# Side-chain replacements in a nanobody against a DUF3240 protein

The target is a DUF3240 domain-containing protein from a Gammaproteobacteria bacterium.

Target sequence: MNDTEALVTLNVPPDLEEQIVDWLLAREDGTGFTSFPVYGHSTSHAGLSPTEQVTGRQRRQQFQIQIRADNVNAFIDNVRQSFGAAGIHYWVLPLTLGGHLAAPT

Starting nanobody, numbered sequentially like the target: DVQLVESGGGLVNPGGSLRLSCAASGRSFSLRVMGWFRQAPGKEREFVVAINGDGDTYDAVSLEGRFTISRDNAKNTVYLQINSLRPEDTAVYYCASLILLGVSGSYIRAKVYYWGQGTLVTVSS

Predicted complex (target, then binder):
Amino acid sequence: MNDTEALVTLNVPPDLEEQIVDWLLAREDGTGFTSFPVYGHSTSHAGLSPTEQVTGRQRRQQFQIQIRADNVNAFIDNVRQSFGAAGIHYWVLPLTLGGHLAAPT
Amino acid sequence: DVQLVESGGGLVNPGGSLRLSCAASGRSFSLRVMGWFRQAPGKEREFVVAINGDGDTYDAVSLEGRFTISRDNAKNTVYLQINSLRPEDTAVYYCASLILLGVSGSYIRAKVYYWGQGTLVTVSS
Repeated sequence: MNDTEALVTLNVPPDLEEQIVDWLLAREDGTGFTSFPVYGHSTSHAGLSPTEQVTGRQRRQQFQIQIRADNVNAFIDNVRQSFGAAGIHYWVLPLTLGGHLAAPT
Repeated sequence: DVQLVESGGGLVNPGGSLRLSCAASGRSFSLRVMGWFRQAPGKEREFVVAINGDGDTYDAVSLEGRFTISRDNAKNTVYLQINSLRPEDTAVYYCASLILLGVSGSYIRAKVYYWGQGTLVTVSS
């Protein structure tokens, strides 16, 4: 329990992708992450381009960041400080197990 | 791409006030951290103040609250109100689009993505 890690997911507007990558890479705690494009589906048309209004889906960028569970609140606070609440959704999943399979040296 | 155009610079008497404007182009203005930097003659460009998408502000402690940033997301515009101007405030002021890499009390680390052309503020000595 005390050693548990969590997976933080950030779902962000595509215009923030580069900045989120730079921000995550600048962290000094060695936090690893992955990212991939997704489509968001919503009944709201706010902020949708003309193409997105026709298709009913909004392109988003999603990040997954593995961090210690006891650091999650601080991490989210840091995201809020750096990016504000403008268009970022997040959710957190506990990890049963996580690790890095290091190559032999 | 983001283009930033500053205006409102000029010659001001000591103790006066000035309001700078920065018109931003490009998408997602409301999502960006915007800020002001300045560069006095012969000195390095230095951070003045920033504002995030929520309107939270982060300022350089050495300026003691004389510099107030605000934003109007409907007009894609950032403002810098400079009060109680001193001769040492003479500098070129740059609008910037940036990210905050770290905020720790009085120290702010930032990475700038786009710079404006600058607007000169001269305070009479």

All structures and binding effects described here come from computation rather than measurement.

## Step 1: Y58L and L101K

Swap in Y58L and L101K, and the nanobody ends up a weaker predicted binder. Originally, its Y58 in CDR2 hydrogen-bonds to the backbone of target Q81, while its L101 in CDR3 rests against target W23 and A26. The variant has no reliably modelled pose. Losing a hydroxyl or bringing charge to a nonpolar patch could each be responsible. The starting design remains the current lead.

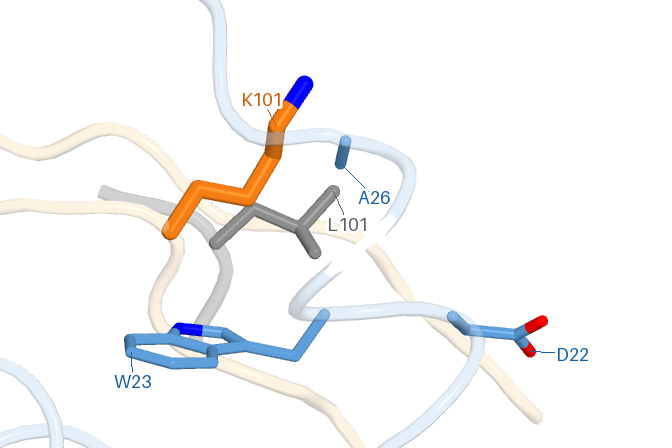
L101K near target D22, W23 and A26, with the old side chain gray, the new one orange and target residues blue. These views use one predicted model apiece and draw its polar contacts as dashes; the text follows the consensus of the predictions, so the two can differ.

## Step 2: R32F and G102P

Predicted binding, given R32F and G102P, rises. In CDR1, R32 only grazes target Q19, whereas phenylalanine packs against it. In CDR3, G102 has no lasting contact, whereas proline meets target W23 and R27 and may also stiffen the loop. Binder K111 gains packing on target D22, while binder L101 loses it on target W23. Neither replacement can be credited alone, and both enter the current lead.

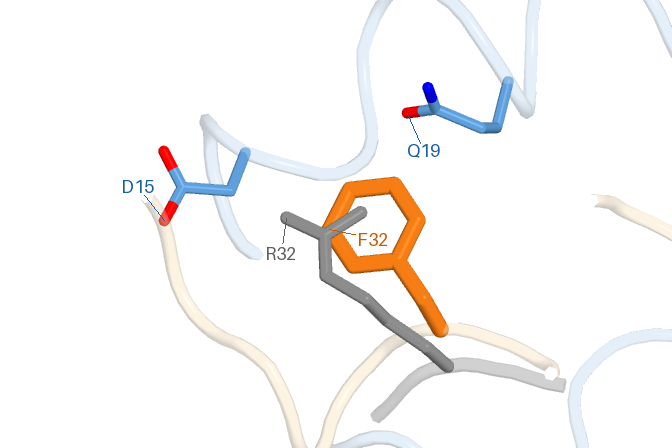
R32F with target D15 and Q19.

## Step 3: P102V and S104R

When introduced together, P102V and S104R have little effect on predicted binding. Valine gives up proline's contacts with target W23 and R27, instead packing on Q81 and hydrogen-bonding through its backbone to S82. Binder position 104 stays marginal, brushing target E28 as serine and N78 and Q81 as arginine. New contacts elsewhere include binder F32 with target D15 and binder G105 with target Q81. Gains and losses seem to balance, and the current lead is unchanged.

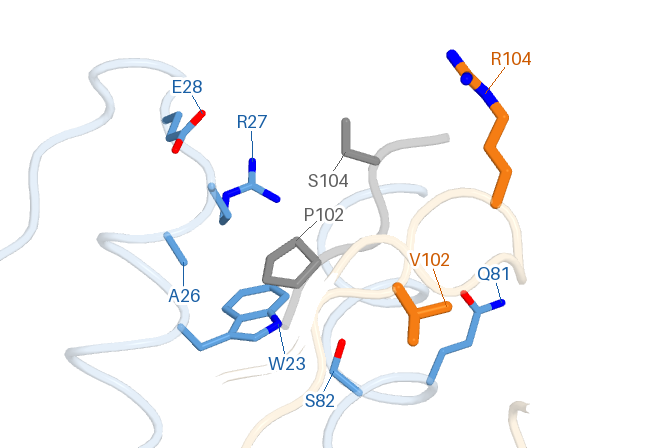
P102V and S104R with target W23, A26, R27, E28, Q81 and S82.

## Step 4: D54N and Y113H

With D54N and Y113H, the nanobody is expected to be a much weaker binder. In the current lead, D54 of CDR2 lies against target G84 and A85 and hydrogen-bonds to the A85 backbone. Y113 of CDR3 covers target E18 and Q19 and hydrogen-bonds to D22. Histidine may be too short to do both, but the variant's placement is uncertain and the effects cannot be separated. Neither replacement is kept.

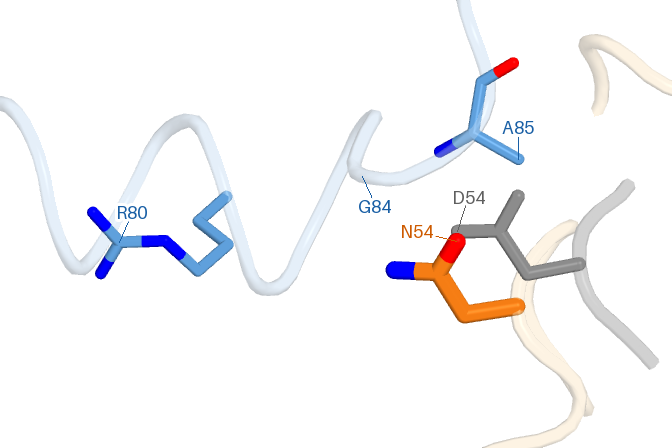
D54N with target R80, G84 and A85.

## Step 5: Y113I

Computed binding, given Y113I, drops sharply. No dependable pose emerges, but isoleucine has neither the flat ring that lies on target E18 and Q19 nor the hydroxyl that reaches D22. Hydrophobic bulk alone appears insufficient, so tyrosine stays.

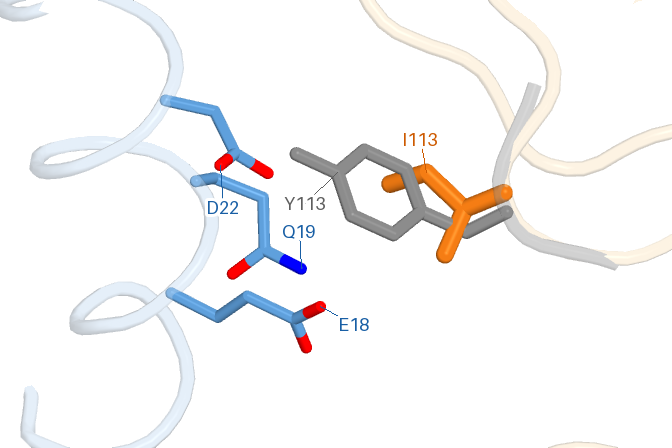
Y113I, laid onto the earlier design's pose, with target E18, Q19 and D22.

## Step 6: L101A and V103T

Introduced together, L101A and V103T severely impair predicted binding. In the current lead's CDR3, L101 packs on target A26 and V103 skims target Q81. Alanine shortens one nonpolar side chain and threonine makes the other more polar. With no trustworthy pose, the cause remains open, and both are discarded.

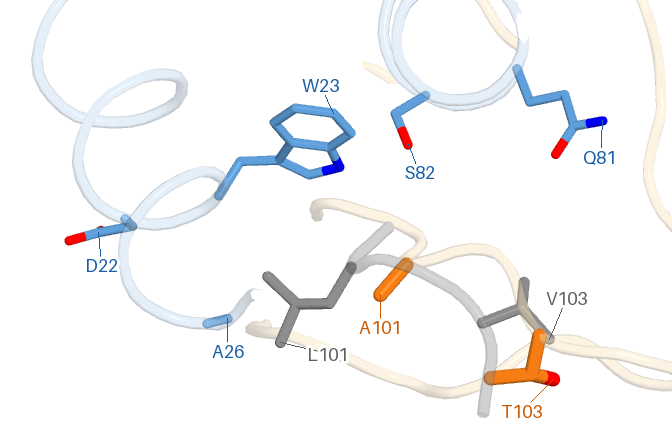
L101A and V103T with target D22, W23, A26, Q81 and S82.

## Step 7: L101D

Swap in L101D and the model gives a weaker binder, without a settled pose. Aspartate puts a charge where leucine meets the methyl group of target A26, and shedding water from a carboxylate is costly. Together with the lysine and alanine variants, this suggests a preference for a sizeable nonpolar side chain. Leucine is retained.

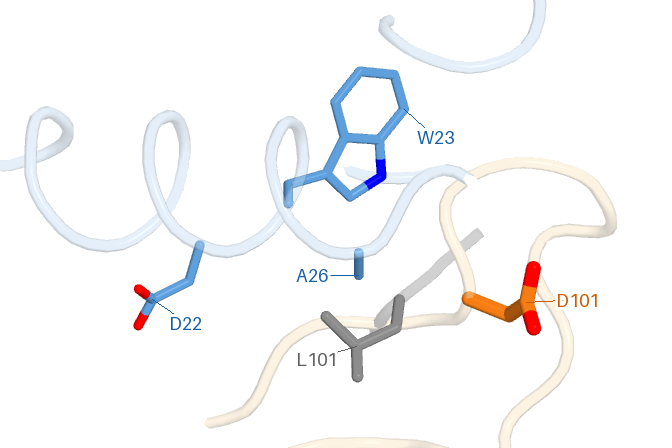
L101D with target D22, W23 and A26.

## Step 8: D54A

Predicted binding, given D54A, rises. Aspartate's contacts with target A85 disappear, but alanine still packs on G84 and now forms a backbone-to-backbone hydrogen bond with it. Binder V33 also comes to rest on target S82. A small, neutral residue plausibly lets the main chains pair without burying a charge. D54A joins the current lead.

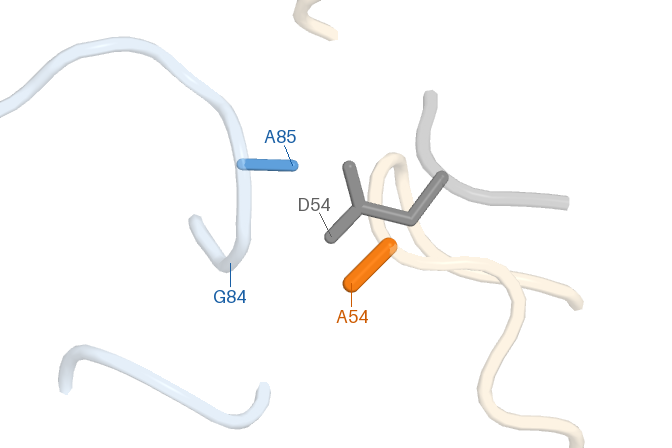
D54A with target G84 and A85.

## Step 9: Y58W and K111R

When introduced, Y58W and K111R greatly impair computed binding. Tryptophan packs on target Q81 as tyrosine does in the current lead, and arginine preserves lysine's packing and salt bridge with target D22. Binder L100 loses its packing on target S82, but the contacts hardly explain so large a decline. Both replacements are set aside.

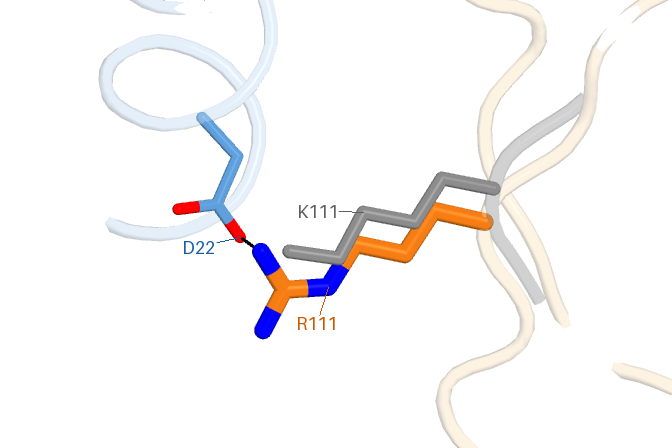
K111R with target D22.

## Step 10: Y113N

With Y113N, the nanobody ends up a far weaker predicted binder, and its pose is unresolved. Asparagine can donate a hydrogen bond, but probably cannot reach target D22 while covering E18 and Q19 as tyrosine does. Polarity alone seems no better than hydrophobicity alone, and the current lead stands.

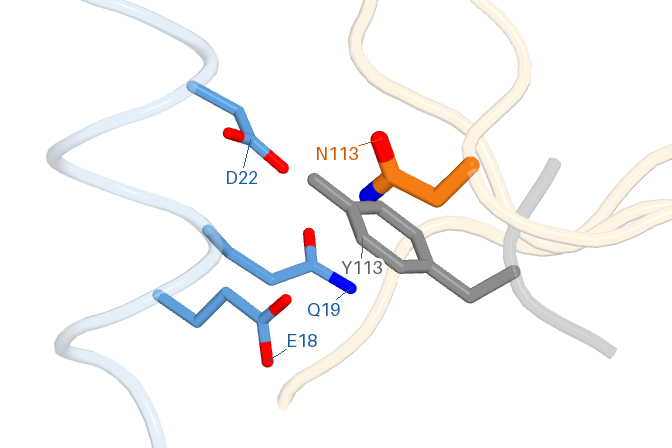
Y113N with target E18, Q19 and D22.

## Step 11: S28T and A110F

Modelled binding, given S28T and A110F, rises. In CDR1, serine's hydrogen bond to target D15 gives way to packing by threonine, which has an extra methyl group. Binder position 110 makes no persistent target contact before or after. Elsewhere in CDR3, the V103 backbone gains a hydrogen bond to target N78, and R109 a salt bridge to target E28. Phenylalanine might reshape this loop indirectly, though its contribution is not isolated. Both replacements pass into the current lead.

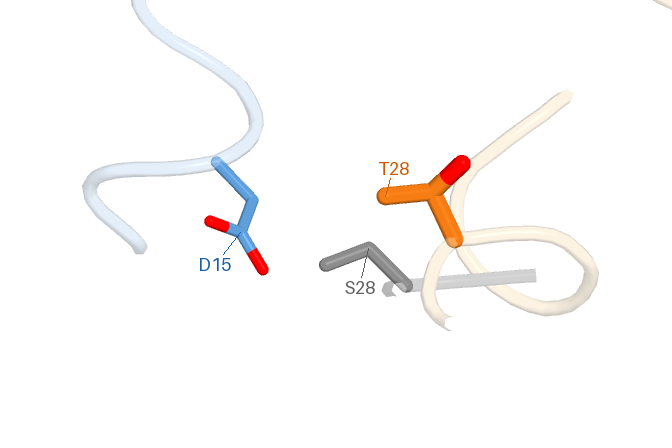
S28T with target D15.

## Step 12: A54T and Y58T

Together, A54T and Y58T strongly impair predicted binding. Binder T54 touches target G84 and A85 but lacks alanine's backbone bond to G84, while binder T58 loses tyrosine's contact with target Q81. Packing by binder T28, V33 and L100 on target D15, S82 and Q81, respectively, also goes. Branching at 54, lost reach at 58 or both may unseat CDR2, and neither is kept.

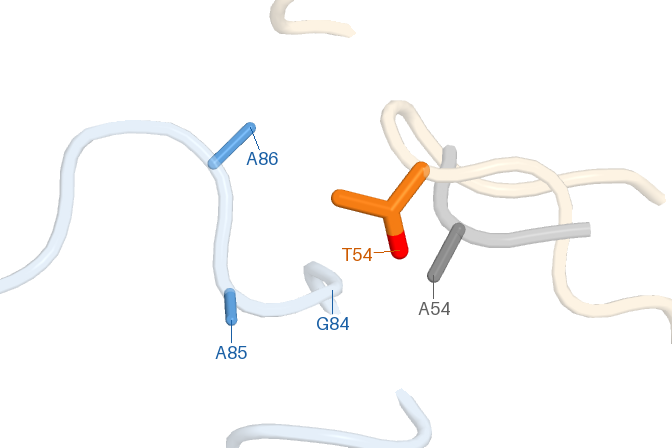
A54T with target G84, A85 and A86.

## Step 13: I99L

Swap in I99L and the nanobody is predicted to bind much more weakly. Leucine keeps this CDR3 position's contacts with target Q19, W23 and F83, and adds D22. However, binder V33 loses target S82, and binder Y58 and L100 lose their packing on target Q81. Moving the side chain's branch point apparently disturbs the wider fit, so isoleucine stays.

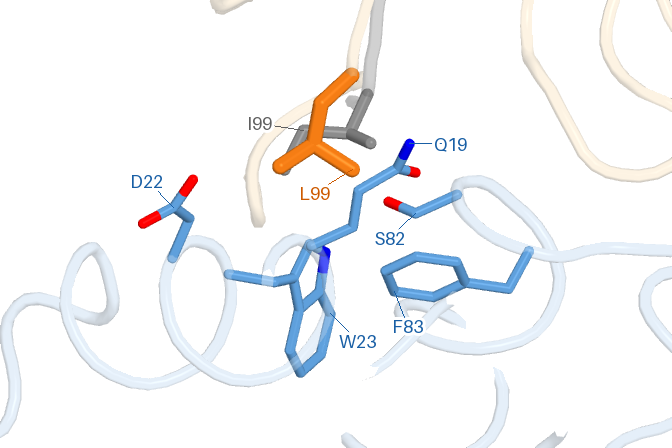
I99L with target Q19, D22, W23, S82 and F83.

## Step 14: N52Y

Expected binding, given N52Y, drops steeply. In CDR2, asparagine hydrogen-bonds to the backbone of target R80 and Q81. Tyrosine keeps the Q81 bond and packs along target Q81 to G84, with further gains for binder S104 on target E28 and binder Y113 on target E18. Yet the R80 bond vanishes, as does packing by binder V33, A54 and Y58. The large ring probably displaces its neighbors, and the current lead keeps asparagine.

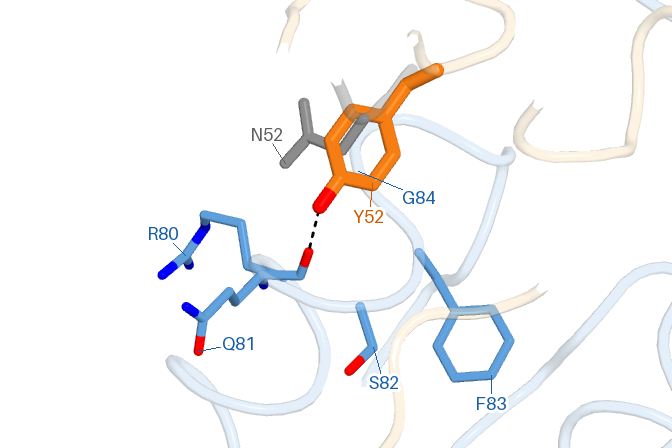
N52Y with target R80, Q81, S82, F83 and G84.

## Step 15: V33A and L100A

When introduced, V33A and L100A heavily impair modelled binding. Binder position 33 loses target S82. Binder position 100 keeps its backbone bonds to target W23 and S82 but stops packing on Q81 and S82. Binder P102 and V103 also lose target N78, and P102 loses A26. Small gains by binder L31, F32 and Y58 do not compensate, perhaps because the shortened side chains leave a gap over target S82. The pair is dropped.

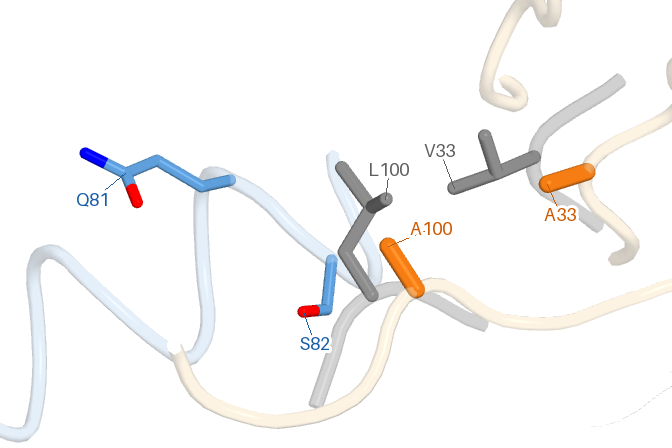
L100A and V33A with target Q81 and S82.

## Step 16: Y113W

With Y113W, the nanobody becomes a much weaker predicted binder with no convincing pose. In the current lead, tyrosine packs on target Q19 and hydrogen-bonds to D22. Tryptophan is also aromatic and a donor, but its ring is larger and its donor points differently. Every variant here is consistent with a need for tyrosine's particular geometry, and it stays.

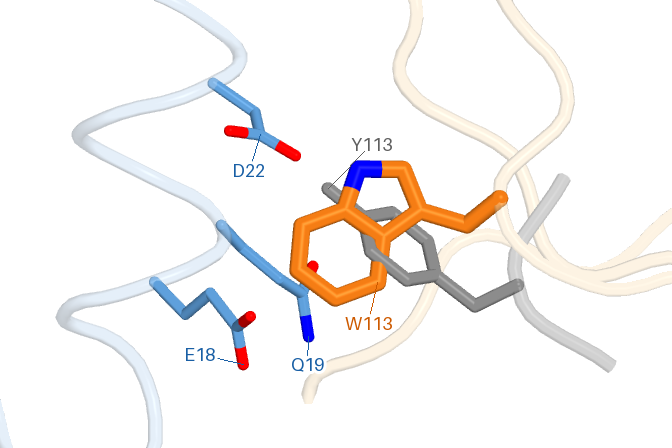
Y113W with target E18, Q19 and D22.

## Step 17: R27L and L100Y

Predicted binding, given R27L and L100Y, falls a long way. Leucine removes the salt bridge from binder R27, in CDR1, to target D15, although binder T28 gains a hydrogen bond there. Tyrosine preserves the contacts of binder L100, but binder Y58 loses target Q81, and binder P102 and V103 lose target N78. Lost charge pairing, crowding or both could be the cause. Neither replacement is adopted.

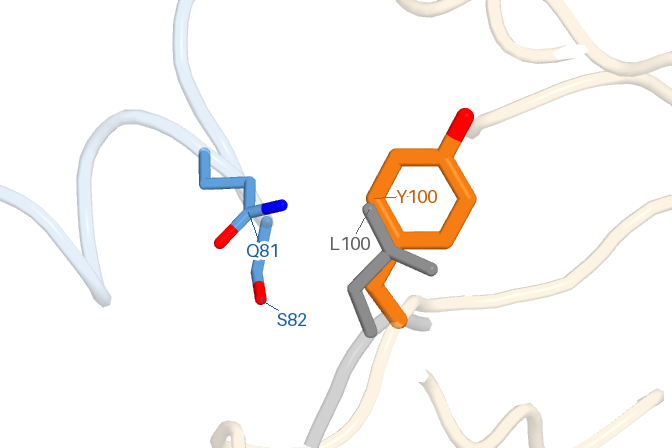
L100Y with target Q81 and S82.

## The resulting design

The best design overall is that of step 11, carrying S28T, R32F, D54A, G102P and A110F. It has a confidently modelled interface and is predicted to bind far better than the starting nanobody.

Its sequence: DVQLVESGGGLVNPGGSLRLSCAASGRTFSLFVMGWFRQAPGKEREFVVAINGAGDTYDAVSLEGRFTISRDNAKNTVYLQINSLRPEDTAVYYCASLILLPVSGSYIRFKVYYWGQGTLVTVSS

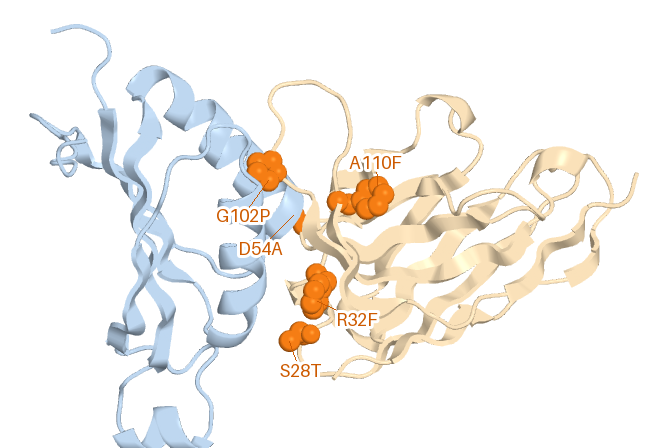
The whole final complex, with the target pale blue, the binder pale orange and side chains that differ from the start as orange spheres.

## What the target favors in a binder

Around target Q19, W23, A26 and F83, the predictions favor closely fitted nonpolar side chains from CDR3: isoleucine at 99 and leucine at 101, alongside leucine at 100, whose backbone bonds to target W23 and S82. Binder F32 and P102 help as a pair, and binder V33 covers target S82.

The target's acidic residues are met by cations and hydrogen-bond donors. Binder R27 pairs with target D15, binder R109 with target E28, and binder K111 and Y113 with target D22. Tyrosine at 113 is the clearest preference, since no substitute tried matches it.

Along target R80 to G84, the predictions favor compact CDR2 residues that engage the backbone, asparagine at 52 and alanine at 54, with binder Y58 resting on target Q81.

They disfavor charge at binder positions 54 and 101, a large ring at 52, and trimming 33 and 100 together. Even a conservative replacement such as I99L can be costly, so any added contact must be weighed against those its neighbors lose.